User: The target is dihydroxyacetone kinase subunit L from Actinomyces.

Target sequence: MLTTDTLSEVLTSISAVMTSNRDYLVRLDQVGGDGDLGVSMDDGFAAVADYLGSREPKDLGQAFRQAARVLNEAAPSSLGTILSFGLMGMARSLRGVTEADLSRTTEALRAGTQTIMARAECAPGEKTLLDALLPAVQALEEAVGAVAPPRAAEDTEDTQRAGEPLLREEHPWALAETVPVEVGEGQPRTADPMTADLVTAALGRAARAAAAGSAATRQMRAVHGRAAYSADRSVGALDGGAEVGRLIFEGILAWRTARSGRTGQE

Starting nanobody, numbered sequentially: QVQLQESGGGLVQAGGSLRLSCAASAAGLIIYYMGWYRQAPGKERAAAAAAGSGGATIAADSVKGRFTISRDNAKNTVYLQMNSLKPEDTAVYYCAAEILESPLRLYWGQGTQVTVSS

Modelled complex:
Amino acid sequence: MLTTDTLSEVLTSISAVMTSNRDYLVRLDQVGGDGDLGVSMDDGFAAVADYLGSREPKDLGQAFRQAARVLNEAAPSSLGTILSFGLMGMARSLRGVTEADLSRTTEALRAGTQTIMARAECAPGEKTLLDALLPAVQALEEAVGAVAPPRAAEDTEDTQRAGEPLLREEHPWALAETVPVEVGEGQPRTADPMTADLVTAALGRAARAAAAGSAATRQMRAVHGRAAYSADRSVGALDGGAEVGRLIFEGILAWRTARSGRTGQE
Amino acid sequence: QVQLQESGGGLVQAGGSLRLSCAASAAGLIIYYMGWYRQAPGKERAAAAAAGSGGATIAADSVKGRFTISRDNAKNTVYLQMNSLKPEDTAVYYCAAEILESPLRLYWGQGTQVTVSS
Repeated sequence: MLTTDTLSEVLTSISAVMTSNRDYLVRLDQVGGDGDLGVSMDDGFAAVADYLGSREPKDLGQAFRQAARVLNEAAPSSLGTILSFGLMGMARSLRGVTEADLSRTTEALRAGTQTIMARAECAPGEKTLLDALLPAVQALEEAVGAVAPPRAAEDTEDTQRAGEPLLREEHPWALAETVPVEVGEGQPRTADPMTADLVTAALGRAARAAAAGSAATRQMRAVHGRAAYSADRSVGALDGGAEVGRLIFEGILAWRTARSGRTGQE
Repeated sequence: QVQLQESGGGLVQAGGSLRLSCAASAAGLIIYYMGWYRQAPGKERAAAAAAGSGGATIAADSVKGRFTISRDNAKNTVYLQMNSLKPEDTAVYYCAAEILESPLRLYWGQGTQVTVSS
């Protein structure tokens, strides 16, 4: 369940991940970027986490508006602006909402990506943050039953060649132990006592989808920003914005698995 | 070709410590998560701890506070420091790595035995 308190915890986890990857993102950004990606993401998410940790917004809409403003001020870069558009899209979606389950949060994430596409005039396949975010949101939508899994997206070639148990739906880091609880298992789409495990599994799939999307940017030609001036030279390198998107979902998953041990029954 | 090499297992008395390591030979590939599963006698393989390439770590409740995972991305190596070992920690410990191919693939090591005597 997302609340203003748990949002603050999530942002703190994301900030820690950005700090740990500051130098990595700086090095990555030297290919076709401004050279400040790692610094701006570290500073930006630290400022957001500090701000929301000291505030009590009345609802999630206000929390995300405050996050957008603080991020834009602390990370005044192209990516900081794009992320602020996403946070404002989420704020609009969550106006007046004090608690959001995974389904409601997924709707807000989709609204955030739509706001990015509209305001930054970007689309998937253009070597940007969206190339990580859109696969992650799609994976969440599939997990909450908002869309059917795409049949063509299954990689039957890898499954057939591997021979080893490669369970795409099982994230290796879904570490919650199953507790025998009789209540709630009869409800098809509604969570049972295992709701916390289902949320962890969904976030695991989203984090993996973001990682696959970011990895795919290696073959993409840059369309936007400074990298567009040397777009052929950008092929073969990961997109820094897409890597930030991957790291955001890593931070979310890490927060969830730490919380899962304490709350197990959400 | 991806290969995972575990080391550091062995026999230890309850309350003791061991440090496992796992090195991945995966040059040129992106390794998303690396970590450890364990399989006790007569039980299914269960996840124990993992580290993402971004530095985030996660651990199963049964080992939190006792096991610490760390990762050196330059060496494609993950370490599991196991303290305050209990007899129920006795298991074969398997390194696992999630490699960003198209699609993602999960690779396993051969396993290393950890035995904790009472």

Model: All structures and effects described here are a model's predictions, and real binding may differ.

User: Does G to V at position 54 give stronger predicted binding than the starting design?

Model: Yes, stronger binding is predicted. In the binder's CDR2, G54 makes a backbone hydrogen bond to target E250. Valine instead packs against V17 and E250, while the pose shifts and binder S53 hydrogen-bonds to E250. The added nonpolar contact may help. This becomes the working design.

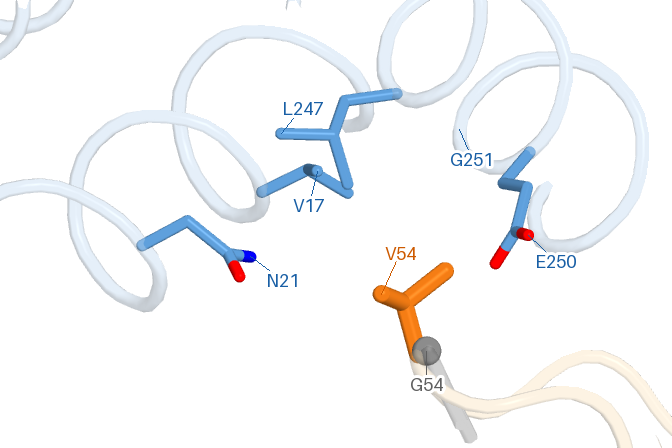
G to V at position 54 near target V17 and E250, with the old binder overlaid on the new pose (old side chain gray, new orange, target blue). In every panel, a dashed line is a polar contact in that particular model; a bond that most other predictions lack is treated as absent in the text.

User: Is I to T at position 30, with L to I at 106, worth pursuing?

Model: Yes, it is predicted to bind better, and both are kept. In CDR1, threonine's hydroxyl turns packing against target Y24 into a hydrogen bond. In CDR3, residue 106 still touches target L166 but loses a backbone hydrogen bond with E164. The new polar contact may help, though neither substitution is tested alone.

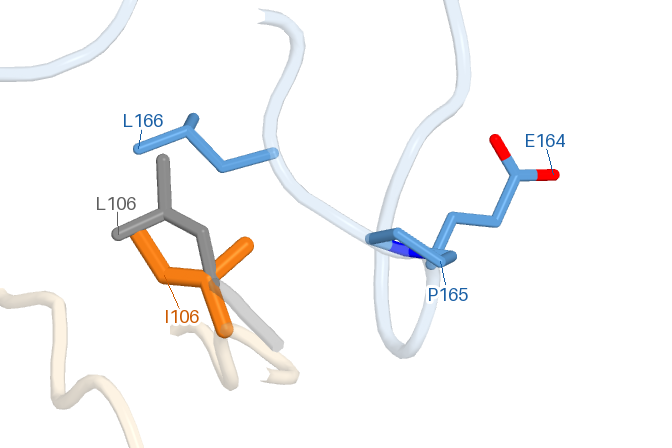
L to I at position 106, beside target E164, P165 and L166.

User: Y to L at position 32 plus L to W at 104: stronger or weaker?

Model: Much weaker in the prediction, so both are dropped. Binder Y32 packs against target R208, A211 and E250, hydrogen-bonding to E250 and the A207 and R208 backbone. Binder L104 rests on R208 and A212. The variant has no reliable pose; losing the hydroxyl or adding a bulky ring could be responsible.

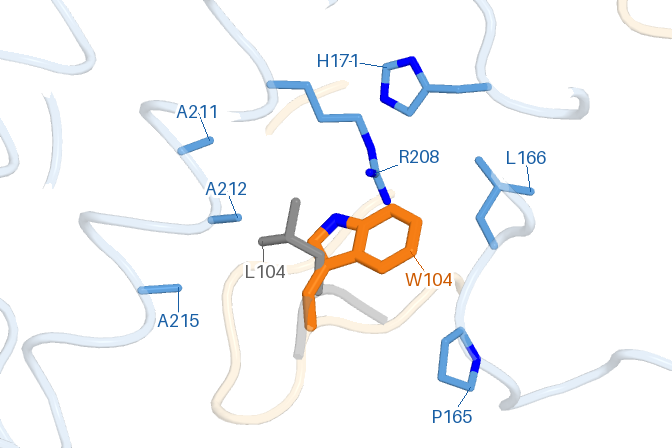
L to W at position 104, overlaid on the earlier pose near target R208 and A212.

User: Would Y to L at position 33 with L to F at 100 be a gain or a loss?

Model: A large predicted loss. Binder Y33 lies against target H171 and W173, hydrogen-bonding to the latter, while binder L100 touches A211 and R246. The model cannot place the variant confidently, and either substitution could be the cause.

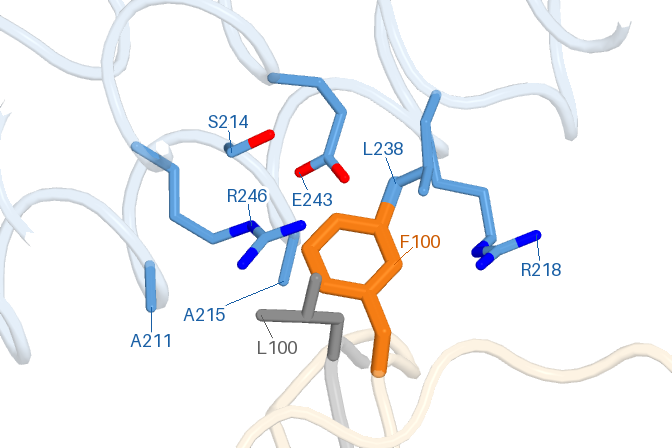
L to F at position 100, near target A211 and R246.

User: Does Y to R at position 33 improve on the working design?

Model: No, predicted binding weakens sharply. Tyrosine's contacts with target H171 and W173 give way to a positive charge near target R208. The pose shifts, also bringing binder R105 close to target R161. Charge repulsion is a likely explanation.

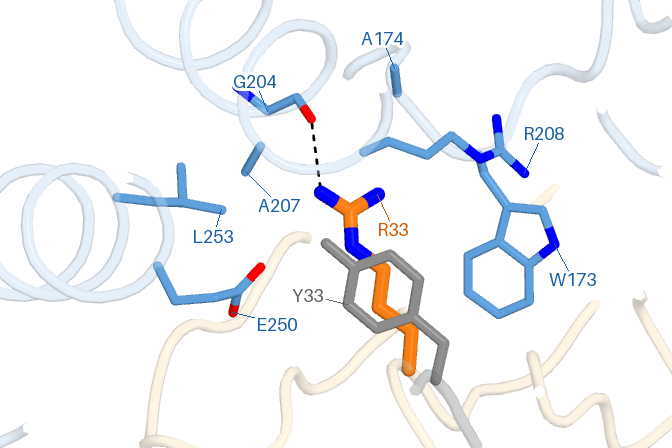
Y to R at position 33, near target W173 and R208.

User: Is E to Q at position 98 worth pursuing?

Model: No, it is expected to bind far worse. E98, in the binder's CDR3, forms a salt bridge with target R208 and a hydrogen bond to H171. Glutamine is similar in size but neutral, and no dependable pose emerges, suggesting that the negative charge matters.

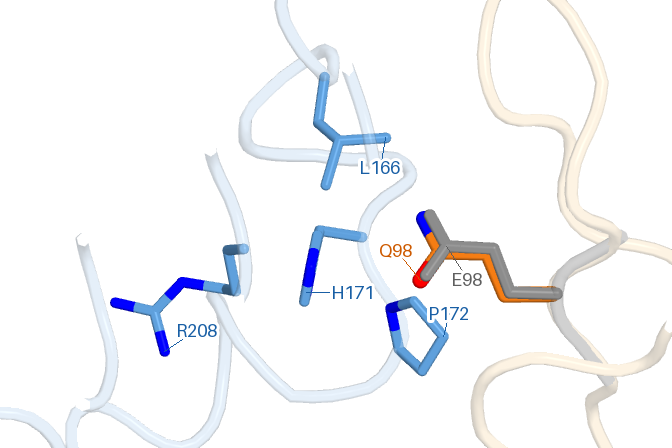
E to Q at position 98, near target H171 and R208.

User: Which word fits L to P at position 100 with I to L at 106: stronger or weaker?

Model: Weaker, by a wide computed margin. In the working design, L100 contacts target A211 and R246, and I106 contacts L166. Proline restricts the backbone and leucine moves a branch point, but without a trustworthy pose their effects cannot be separated.

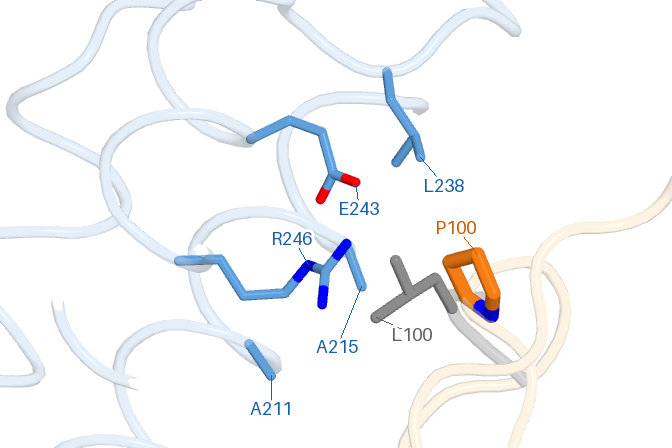
L to P at position 100, near target A211, A215 and R246.

User: Is V to G at position 54 with L to P at 100 a gain or a loss?

Model: A predicted gain, and both carry forward. Glycine gives up packing on target V17 and E250 and regains its backbone hydrogen bond to E250. Residue 100 moves from target A211 and R246 to A215 and L238, nonpolar partners suited to proline. In the shifted pose, binder Y32 trades hydrogen bonds with R208 and E250 for one with E243, and binder Y37 bonds to the H171 backbone. The value of both residues apparently depends on their context.

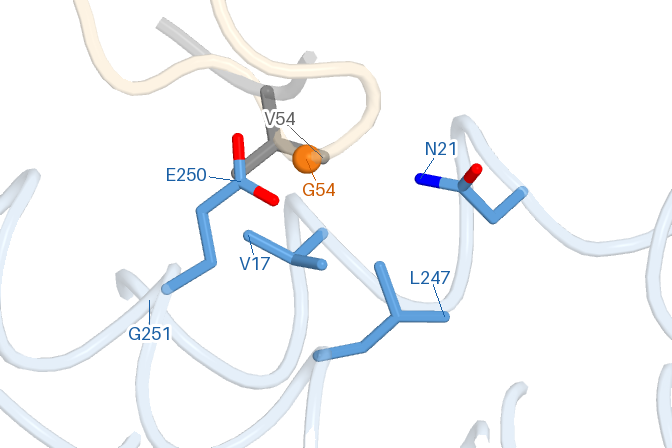
V to G at position 54, near target V17 and E250.

User: Does A to F at position 59 with I to N at 106 strengthen predicted binding?

Model: No, the model expects much weaker binding. Binder A59 only grazes target L175, and I106 now packs against target E169. The variant's placement is uncertain. Phenylalanine may be too large, or polar asparagine may replace isoleucine's packing poorly.

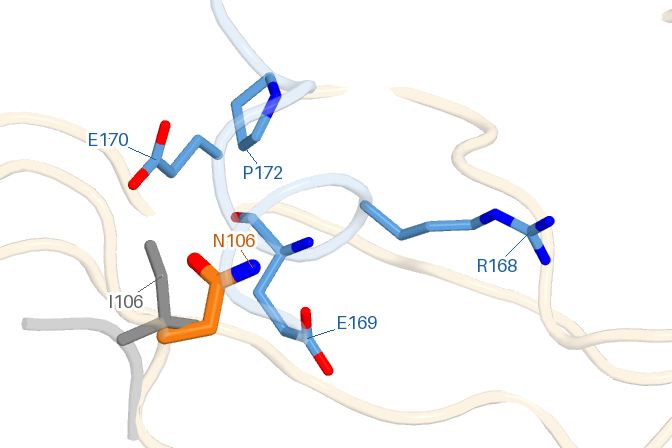
I to N at position 106, overlaid on the earlier pose near target E169 and P172.

User: Is Y to A at position 33 with I to V at 99 worth taking further?

Model: Yes, predicted binding improves, and both join the working design. Alanine keeps tyrosine's packing against target P172 and W173, so the ring seems dispensable here. Residue 99 has no steady target contact before or after. Binder R45 gains a salt bridge with E170, and binder A56 and A60 pack against W173 and L175, although backbone hydrogen bonds from binder G55 and A56 to E250 disappear. A smaller residue 33 may let the surfaces settle together, but its effect is not isolated.

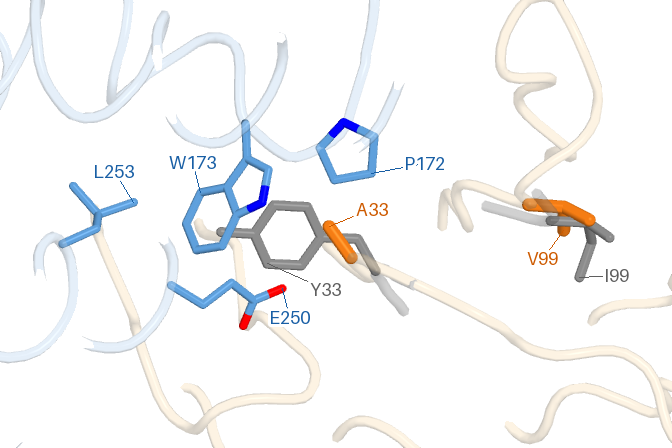
Y to A at position 33, with I to V at 99, and target P172 and W173.

User: Stronger or weaker with L to Q at position 104?

Model: Far weaker, the model predicts. Binder L104 packs against target R208, A211, A212 and A215, whereas glutamine merely brushes A174. The pose shifts and binder Y32 loses E243. This alanine-rich helical surface probably needs a nonpolar partner.

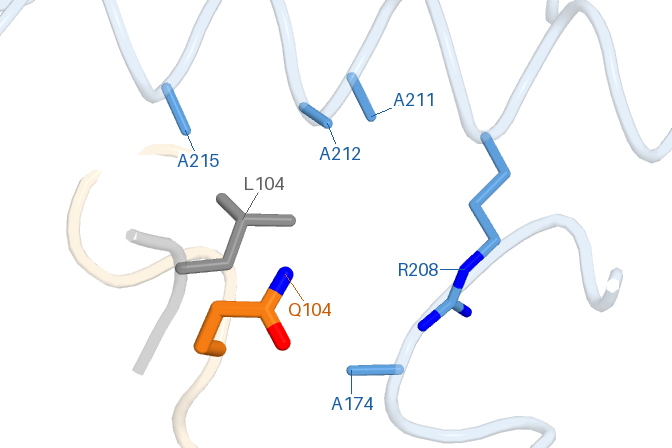
L to Q at position 104, with target A174, R208, A211, A212 and A215.

User: Would Y to K at position 32 with L to M at 104 be a gain or a loss?

Model: A heavy predicted loss, with no credible pose. Binder Y32 packs against target A211, E243 and R246 and hydrogen-bonds to E243. Lysine might be repelled by R246, and flexible methionine might fit the alanine patch less well than L104. Either could explain it.

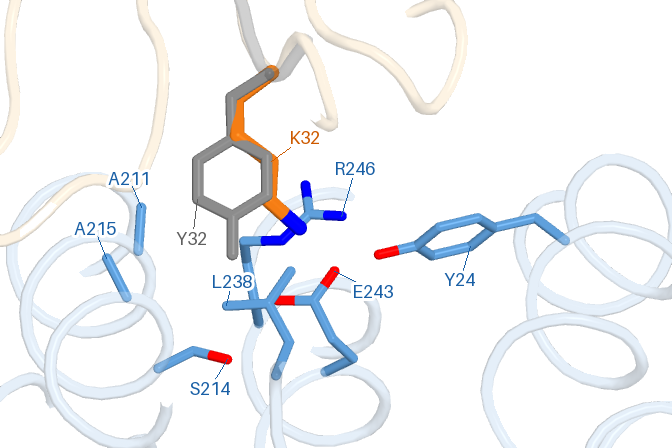
Y to K at position 32, overlaid on the earlier pose near target A211, E243 and R246.

User: Does G to W at position 35 with A to L at 56 bring stronger binding in the model?

Model: No, computed binding falls steeply. Binder G35 makes slight contact with target P172, while A56 sits against W173, L253 and A254. Both replacements add bulk, so crowding is plausible, though there is no reliable structure to show it.

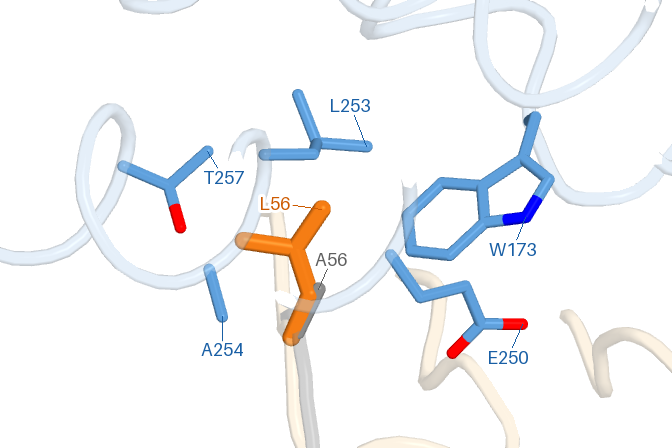
A to L at position 56, overlaid on the earlier pose near target W173, L253 and A254.

User: Is A to M at position 51 with L to Q at 104 worth pursuing?

Model: No, it is predicted to bind much worse, and its pose is unresolved. Binder A51 scarcely reaches target W173, while L104 covers R208 and the alanine patch. Glutamine alone already causes a large predicted loss, and methionine does not rescue it.

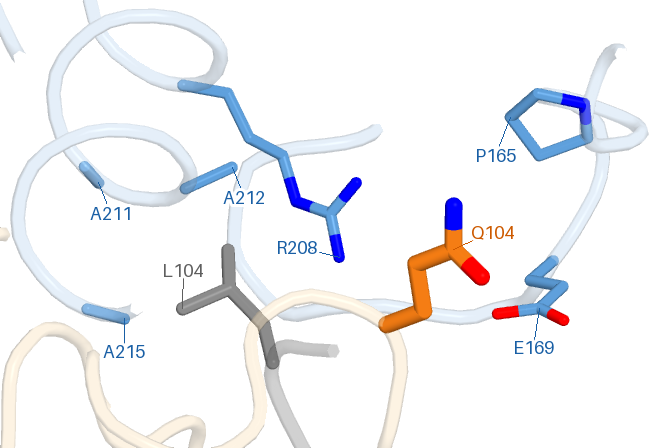
L to Q at position 104, overlaid on the earlier pose near target R208, A211, A212 and A215.

User: Which design is best overall, and what does this target want?

Model: The working design from round ten, with a confidently modelled interface and far better predicted binding than the start. It carries T30, A33, V99, P100 and I106, with G54 restored.

Final sequence: QVQLQESGGGLVQAGGSLRLSCAASAAGLTIYAMGWYRQAPGKERAAAAAAGSGGATIAADSVKGRFTISRDNAKNTVYLQMNSLKPEDTAVYYCAAEVPESPLRIYWGQGTQVTVSS

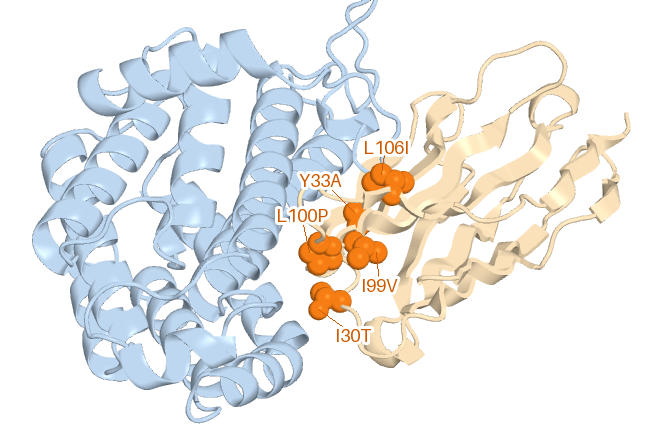
The final complex, target pale blue and binder pale orange, with side chains that differ from the start as orange spheres.

The predictions most clearly favor a negative charge at binder position 98, facing target R208, and nonpolar leucine at 104, against A211, A212 and A215. The favored design also uses Y32's ring and hydroxyl at target E243, P100 against A215 and L238, and backbone hydrogen bonds from CDR2 to E250. It holds the target loop from E170 to W173 with small A33 and A50, nonpolar I58 and I106, and framework Y37 and R45.

The predictions argue against arginine at 33 and glutamine at 98 or 104. Extra bulk at 35, 56 or 59 and replacing Y32 also look risky, though that evidence comes only from paired substitutions.